# Antibody mutations against glycine cleavage system H protein

The target is glycine cleavage system H protein: MGVVRGCEVPEDLLYNIDNNVWIRKESDGTATVGLTSYACSLAGQIVSYTPKKVGKAVKKDKSCATVESGKWVGPAKTPVSGEVVATNDAVAAKPGLINEDPYGEGWLVKIKPDDWDGETGDLKTGGDALAAFEAKMDSDGFGGC

Starting antibody Fv, numbered sequentially along each chain: VH: QVQLQESGPGLVAPSQSLSITCTVSGFSLTDYGVNWVRQPPGKGLEWLGMIYDNGVTGYNSALKSRLSISKDNSKSQVFLKMNSLHTDDTARYYCAREYKGAMDYWGQGTTVTVSS VL: DIVLTQSPASLSASVGETVTITCRASGNIDGFLAWYQQKQGKSPQLLVYYTDRLADGVPSRFSGSGSGTQYSLKINSLQPDDFGSYYCQHFYDGITFGGGTKLEIK

In silico complex, binder last:
């Protein structure tokens, strides 16, 4: 488990640093997308979650879900293009689960990727992701989780 | 009372730099972001950029190379700097508080004229 | 960049009429859209955020609607104080204003 300024950053995930999302390819060929702990720290307590419907096509760097807190609303932008194959009923019932367990039970959507190898080359992982998040936190003026 | 007030130079020569200060009260810059918007005489609104509560910045892509936004949370001030001014940069410049992607409170604006 | 196109560019109407102003986005903005009123010589004022949420103090005769790329601001029973310019603004992928709609008294 990596940590950058108190924010957890699992080293085994792929990250889009600028959009502040993670993705994990599953053994069945689907991929799970969620917000980072850093994204959750910036957004605050999440009170609403509106994923794209199962069966919808989403494009890389476009919204796959909308999340809202008391002062903020915005898209979670998918790291890869594909079809939404699952949404998270537990998060729909309790949106705060995104804050509580962003890398586990707080996932946003599952996607069947169109071209995993072709679209993941710009994503960061491991030590490179930790360094990139620290640089982003510096640029943002962020003190820590 | 939420308030924002812009303070700028009024008249600036072409090729020089513009610096405008937005002073805020009634809220903390650690809780809310601030946008910069300009309006040329008789024309519409143009978003320039913003700084979020966490210090993240965003810029209008057409102007990004000439813009810098920063803040001092302890002084309740947000700063806009624009380099390499043209006469087309003549406008009223506003700062506005960010709330859920919108701009819920605006300053009165300050007029900047770029002329030789 | 997503471009917002407002229509009409100008509109004349009488007190008591109902008018609708439209804002078309060049790509999907998922409801991340706000509306502003600007009276002559004044700063803009927020009317609606996130498609259809009224800002504090805004009369209920204003309403927003839309989805995807198509959005509207409706003003029921126009009052003298409603004349001025109206702007849409998205915050989906950066921030851009529409070109404005000028609402004039007939």
């Amino acid at each position: 488990m990596g940590v950058v300024r108190g924010c957890e950053v699992p080293e085994d995930l792929l990250y889009n640093i600028d959009n502040n999302v993670w993705i994990r390819k599953e053994s069945d060929g689907t991929a799970t997308v969620g917000l980072t702990s850093y994204a959750c720290s910036l957004a605050g307590q999440i009170v609403s979650y509106t994923p794209k419907k199962v069966g919808k096509a989403v494009k890389k760097d476009k919204s796959c879900a909308t999340v809202e807190s008391g002062k903020w609303v915005g898209p979670a932008k998918t790291p890869v293009s594909g079809e939404v194959v699952a949404t998270n009923d537990a998060v729909a019932a309790k949106p705060g689960l995104i804050n509580e367990d962003p890398y586990g039970e707080g996932w946003l959507v599952k996607i069947k990727p169109d071209d995993w190898d072709g679209e993941t080359g710009d994503l960061k992982t491991g030590g490179d992701a930790l360094a990139a998040f620290e640089a982003k936190m510096d640029s943002d003026g962020f003190g820590g989780c | 009372q939420v308030q924002l007030q812009e303070s700028g130079p009024g008249l600036v020569a072409p090729s020089q730099s513009l610096s405008i200060t937005c002073t805020v009260s009634g809220f903390s810059l650690t809780d809310y972001g601030v946008n910069w918007v300009r309006q040329p005489p008789g024309k519409g609104l143009e978003w320039l950029g913003m700084i979020y509560d966490n210090g993240v910045t965003g810029y209008n892509s057409a102007l990004k190379s000439r813009l810098s936004i920063s803040k001092d949370n302890s002084k309740s001030q947000v700063f806009l700097k624009m380099n390499s001014l043209h006469t087309d940069d003549t406008a009223r410049y506003y700062c506005a508080r960010e709330y859920k992607g919108a701009m819920d409170y605006w300053g009165q604006g300050t007029t900047v004229t770029v002329s030789s | 960049d997503i471009v917002l196109t407002q229509s009409p560019a100008s509109l004349s109407a009488s007190v008591g009429e109902t008018v609708t102003i439209t804002c078309r986005a060049s790509g999907n903005i998922d409801g991340f859209l706000a509306w502003y009123q600007q009276k002559q010589g004044k700063s803009p004022q927020l009317l609606v955020y996130y498609t259809d949420r009224l800002a504090d103090g805004v009369p209920s005769r204003f309403s927003g609607s839309g989805s995807g790329t198509q959005y509207s601001l409706k003003i029921n029973s126009l009052q003298p104080d409603d004349f001025g310019s109206y702007y849409c603004q998205h915050f989906y992928d950066g921030i851009t204003f529409g070109g404005g709609t000028k609402l004039e008294i007939k």

All structures and binding effects here come from computation rather than measurement.

## CDR-H1 and CDR-H2

Q: Is heavy G33W/G58R predicted to be a downgrade from the starting design?

A: No, it is a large predicted upgrade and becomes the incumbent, the best design so far. Neither glycine had a steady target contact. Heavy Trp33 in CDR-H1 packs against target Lys71 and Trp72, while heavy Arg58 in CDR-H2 forms a salt bridge with target Asp140, despite the like charge of target Lys136 nearby. Heavy Tyr52 and Val56 also gain contact with target Leu42, and light Tyr92 with target Lys77. Filling unused space probably helps, though the two mutations cannot be separated here.

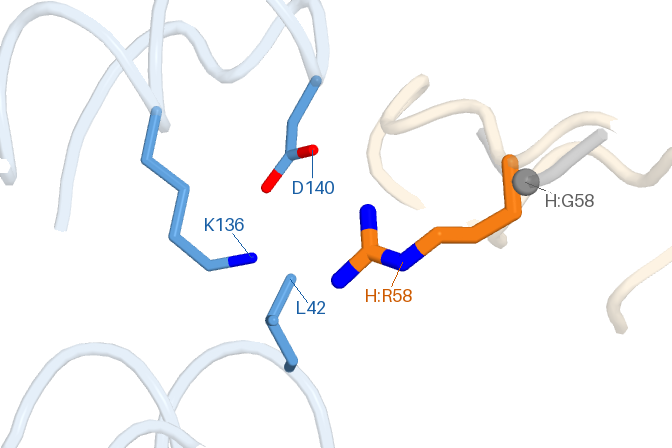
Heavy G58R near target Leu42, Lys136 and Asp140, with the old binder laid onto the new pose, the old side chain gray, the new one orange and target residues blue. Each close-up shows one of several predicted models, with close polar atoms joined by dashes; the text follows the consensus of the predictions, so the two can differ.

Q: Is heavy W33F/V56A predicted to be the better binder?

A: No, it is predicted to be worse, and the incumbent stays. Heavy Phe33 keeps both of tryptophan's partners. In CDR-H2, heavy Val56 lay against target Leu42, Asp140 and Phe142, but alanine reaches only Phe142. Light Asp30 also loses its hydrogen bond to target Ser63. Thinner hydrophobic packing at either mutated site could be responsible.

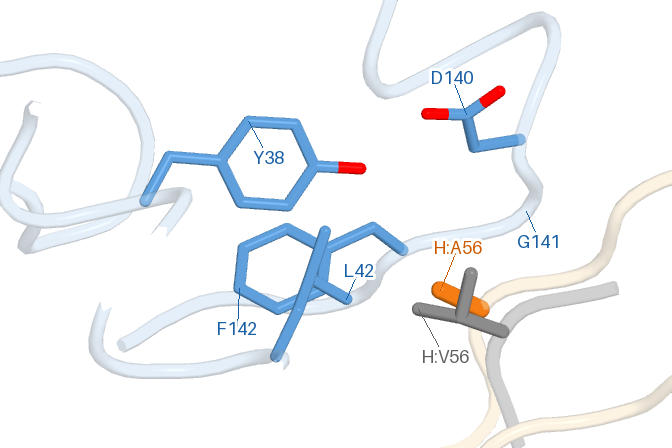
Heavy V56A beside target Tyr38, Leu42, Asp140 and Phe142.

## CDR-L3 and CDR-H2

Q: Is light F91T expected to improve on the incumbent?

A: No, it is predicted to be roughly equal and is not kept. Light Phe91 in CDR-L3 rests on target Val73, whereas the smaller threonine has no steady contact. The ring's packing seems dispensable.

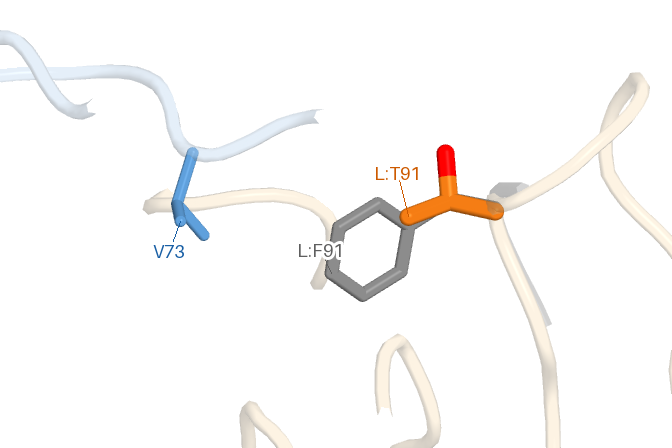
Light F91T beside target Val73.

Q: How does heavy T57S with light F91H affect predicted binding strength?

A: Predicted strength falls sharply, so both are dropped. Light His91 loses target Val73, but threonine did so without penalty. Heavy Ser57 in CDR-H2 keeps threonine's backbone hydrogen bond to target Asp140. The contacts leave the drop unexplained; the polar histidine ring or the missing methyl group could be to blame.

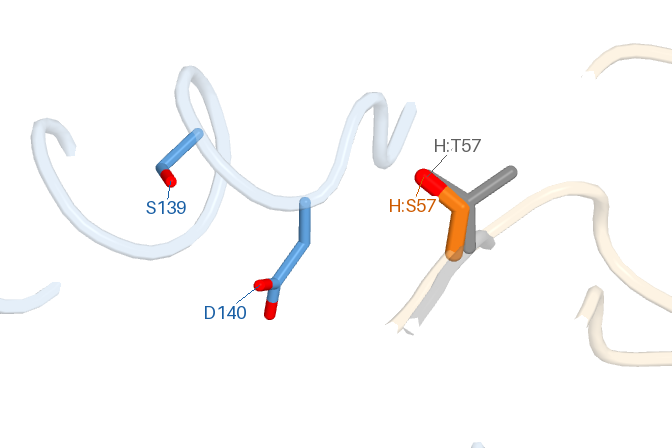
Heavy T57S beside target Ser139 and Asp140.

## Heavy positions 33, 56 and 58

Q: Should heavy W33G/R58A be considered a predicted downgrade?

A: Yes, a large one, and the incumbent stays. Heavy Gly33 gives up the packing on target Lys71 and Trp72, and heavy Ala58 the salt bridge to target Asp140. Both side chains seem too small to reach the target, echoing the starting design.

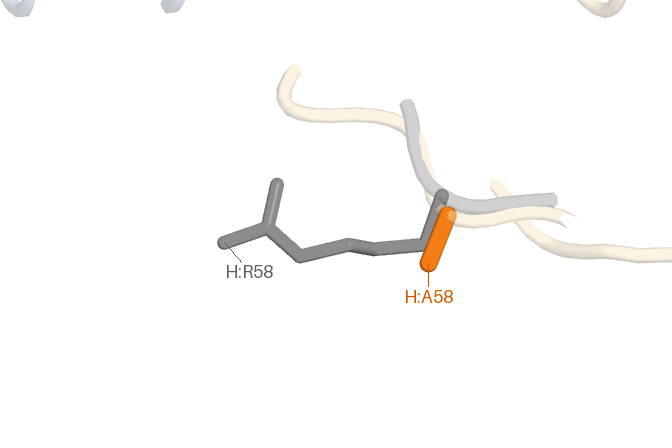
Heavy R58A, with the old binder laid onto the new pose and no target residue close enough to draw.

Q: Does heavy V56L give the better predicted binder?

A: No, it is predicted to be far worse and is discarded. Valine fitted against target Leu42, Asp140 and Phe142, but the leucine variant cannot be placed reliably, so its contacts are unknown. Given the alanine variant too, this site may need valine's particular size and branching.

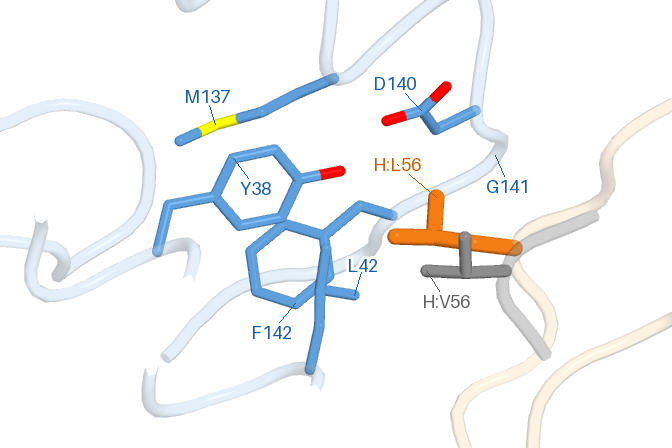
Heavy V56L, laid onto the earlier design's pose, among target Tyr38, Leu42, Met137, Asp140 and Phe142.

Q: Is heavy R58N predicted to be an improvement?

A: No, it is a predicted step backward and is not kept. Short, neutral asparagine loses the salt bridge to target Asp140 and finds no other steady partner. This single mutation suggests that arginine's reach and charge outweigh any repulsion from target Lys136.

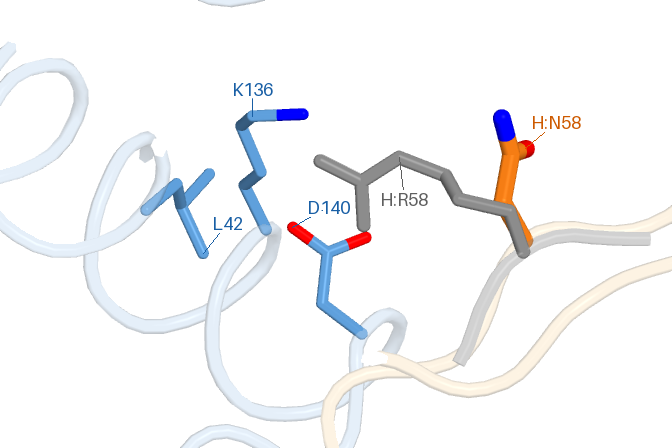
Heavy R58N near target Leu42, Lys136 and Asp140.

## Light position 92 and CDR-H2

Q: What does heavy N54I with light Y92E do to predicted binding strength?

A: It is about unchanged, and the incumbent stays. In CDR-H2, heavy Asn54 only grazed target Ser41, Leu42 and Phe142; hydrophobic isoleucine packs against the latter two. In CDR-L3, light Tyr92 lay against target Ser63, Pro75 and Lys77 and hydrogen-bonded to the Ser63 backbone. Glutamate keeps only a backbone hydrogen bond to Lys77, and light Asp30 also loses its bond to Ser63. Gain and loss may cancel.

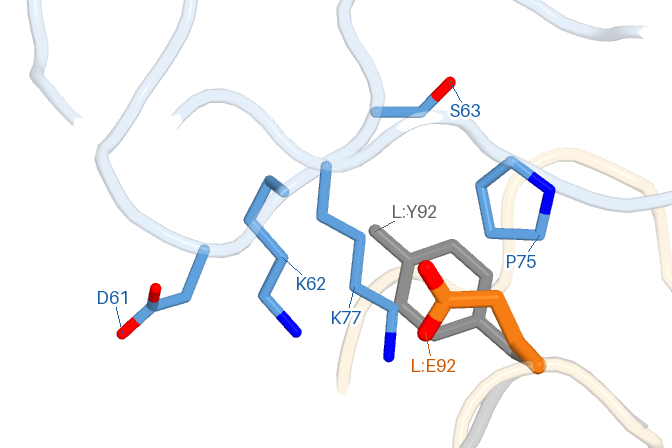
Light Y92E beside target Lys62, Ser63, Pro75 and Lys77.

Q: Is heavy T57H with light Y92N a predicted downgrade?

A: No, it is essentially a lateral move and is not adopted. Heavy His57 keeps the backbone bond to target Asp140 and adds packing on Asp140 and Gly141. Light Asn92, like glutamate, keeps only the backbone bond to target Lys77, and light Asp30 again lets go of target Ser63. This may be another trade, or these contacts may matter little.

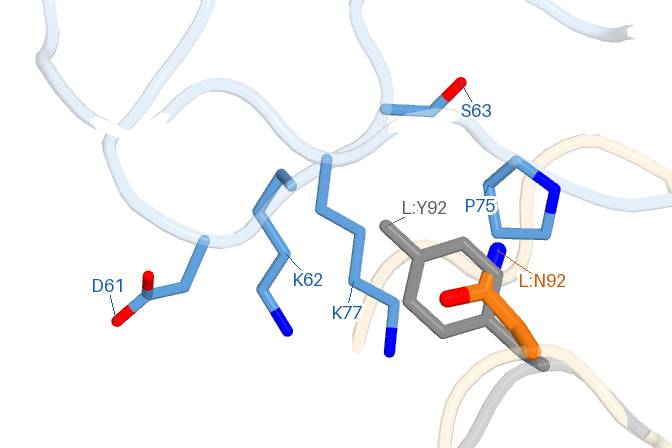
Light Y92N beside target Lys62, Ser63, Pro75 and Lys77.

## CDR-H3 and the light-chain phenylalanines

Q: Is heavy E98D predicted to bind better?

A: Yes, it is predicted to be better and becomes the incumbent. Heavy Glu98 in CDR-H3 had no steady target contact, and aspartate just brushes target Lys71. The shorter acid may sit more favorably near that positive charge, but so faint a contact does not really explain the gain.

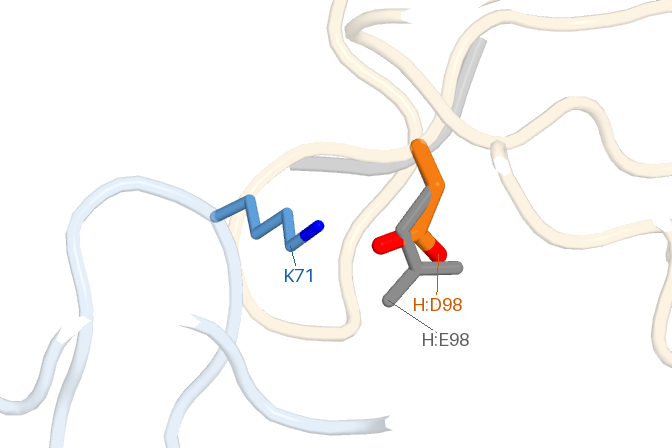
Heavy E98D near target Lys71.

Q: Is heavy Y99F with light F32V expected to improve on the incumbent?

A: No, it is a large predicted step backward, and both are dropped. In CDR-H3, heavy Phe99 loses tyrosine's faint contact with target Gly70 and Lys71. In CDR-L1, light Phe32 covered target Thr66, Val73, Gly74 and Pro75, while valine only skims the last three. Light Phe91 shifts from target Val73 to Trp72. Valine may be too short for this strand, though the lost hydroxyl at heavy 99 could also matter.

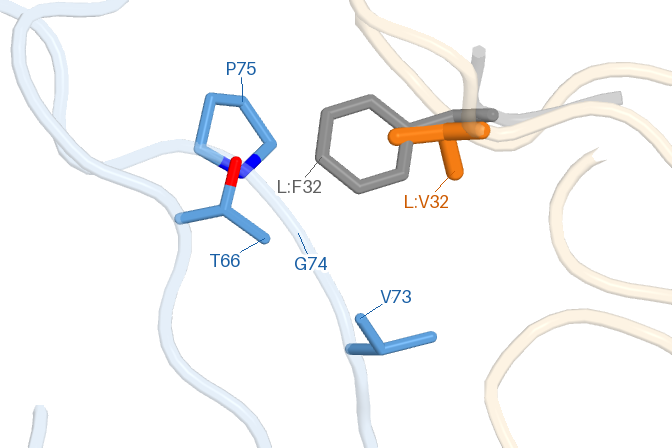
Light F32V beside target Thr66, Val73, Gly74 and Pro75.

Q: How does light F32L/F91T affect predicted binding strength?

A: Predicted strength increases, making this the incumbent. Light Leu32 packs on target Val73 and Gly74, giving up Thr66 and Pro75. Light Thr91 only grazes Val73, where phenylalanine packed, and heavy Lys100 loses contact with target Trp72. These losses do not explain the gain. F91T alone was neutral earlier, which hints that leucine, or the pairing, fits this strand better.

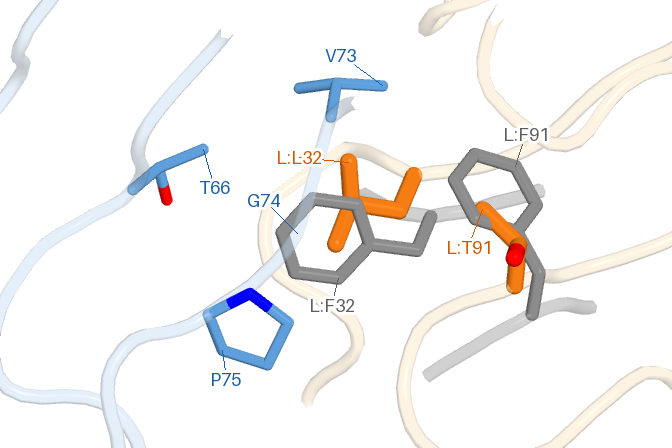
Light F32L/F91T beside target Thr66, Val73, Gly74 and Pro75.

## Polar side chains in CDR-H2 and CDR-L3

Q: Should heavy T57A be considered a predicted downgrade?

A: Yes, a large one, and the incumbent stays. Alanine keeps threonine's backbone bond to target Asp140, so the contacts offer no explanation. The serine variant also fared badly while the histidine variant held level, each with a second mutation. Some bulk here may help support the loop.

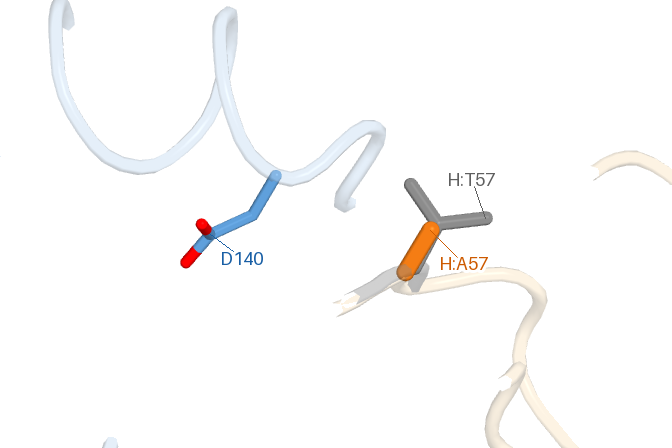
Heavy T57A beside target Asp140.

Q: Is heavy D53L the better predicted binder?

A: No, it is predicted to be far worse and is discarded. Heavy Asp53 in CDR-H2 forms a salt bridge with target Lys71. The leucine variant has no trustworthy modelled position on the target, plausibly because a hydrocarbon side chain cannot pair with that charge.

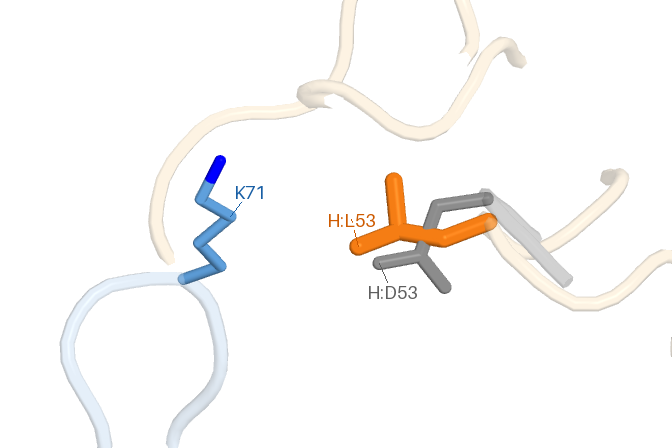
Heavy D53L near target Lys71.

Q: Is light D93Q predicted to be an improvement?

A: No, it is a large predicted step backward and is not kept. Light Asp93 in CDR-L3 forms a salt bridge with target Lys77, which neutral glutamine hardly contacts. Polarity alone seems a poor substitute for negative charge.

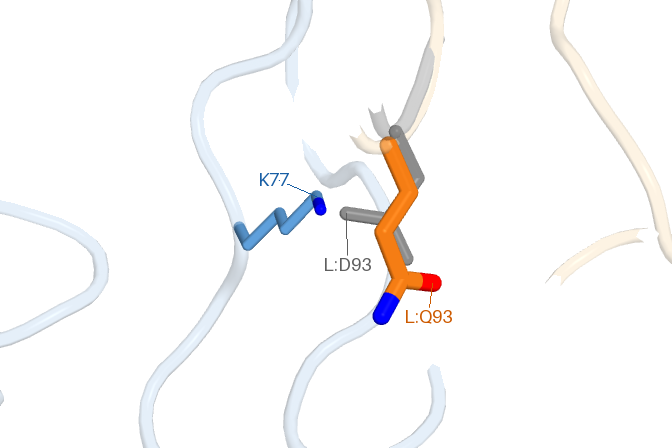
Light D93Q beside target Lys77.

## The whole interface

The best design carries heavy G33W/G58R/E98D and light F32L/F91T, and is predicted to bind far better than the start, with a confidently modelled interface.

Its sequence is: VH: QVQLQESGPGLVAPSQSLSITCTVSGFSLTDYWVNWVRQPPGKGLEWLGMIYDNGVTRYNSALKSRLSISKDNSKSQVFLKMNSLHTDDTARYYCARDYKGAMDYWGQGTTVTVSS VL: DIVLTQSPASLSASVGETVTITCRASGNIDGLLAWYQQKQGKSPQLLVYYTDRLADGVPSRFSGSGSGTQYSLKINSLQPDDFGSYYCQHTYDGITFGGGTKLEIK

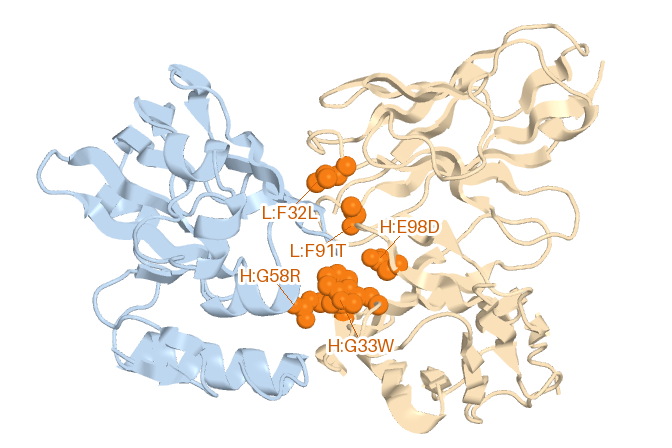
The final complex, with the target pale blue, the binder pale orange and side chains that differ from the start as orange spheres.

Q: What do the predictions favor against this target?

A: They favor matched charges: aspartate at heavy 53 for target Lys71, aspartate at light 93 for target Lys77, and arginine at heavy 58 for target Asp140. Aspartate also beats glutamate at heavy 98. Further salt bridges, never varied, join heavy Lys100 and light Arg53 to target Glu68, and light Asp30 to target Lys52.

They also favor well-sized hydrophobic side chains: tryptophan at heavy 33 against target Lys71 and Trp72, valine at heavy 56 against target Leu42 and Phe142, and leucine at light 32, paired with Thr91, along target Val73 and Gly74. Light 92 appears more tolerant, though it was only changed alongside other mutations.

They argue against neutralizing heavy 53, heavy 58 or light 93, lengthening heavy Val56, and shrinking heavy Thr57. Variants with smaller side chains at heavy 33 or 56, valine at light 32 or histidine at light 91 also fared poorly, but each had a second mutation that may share the blame.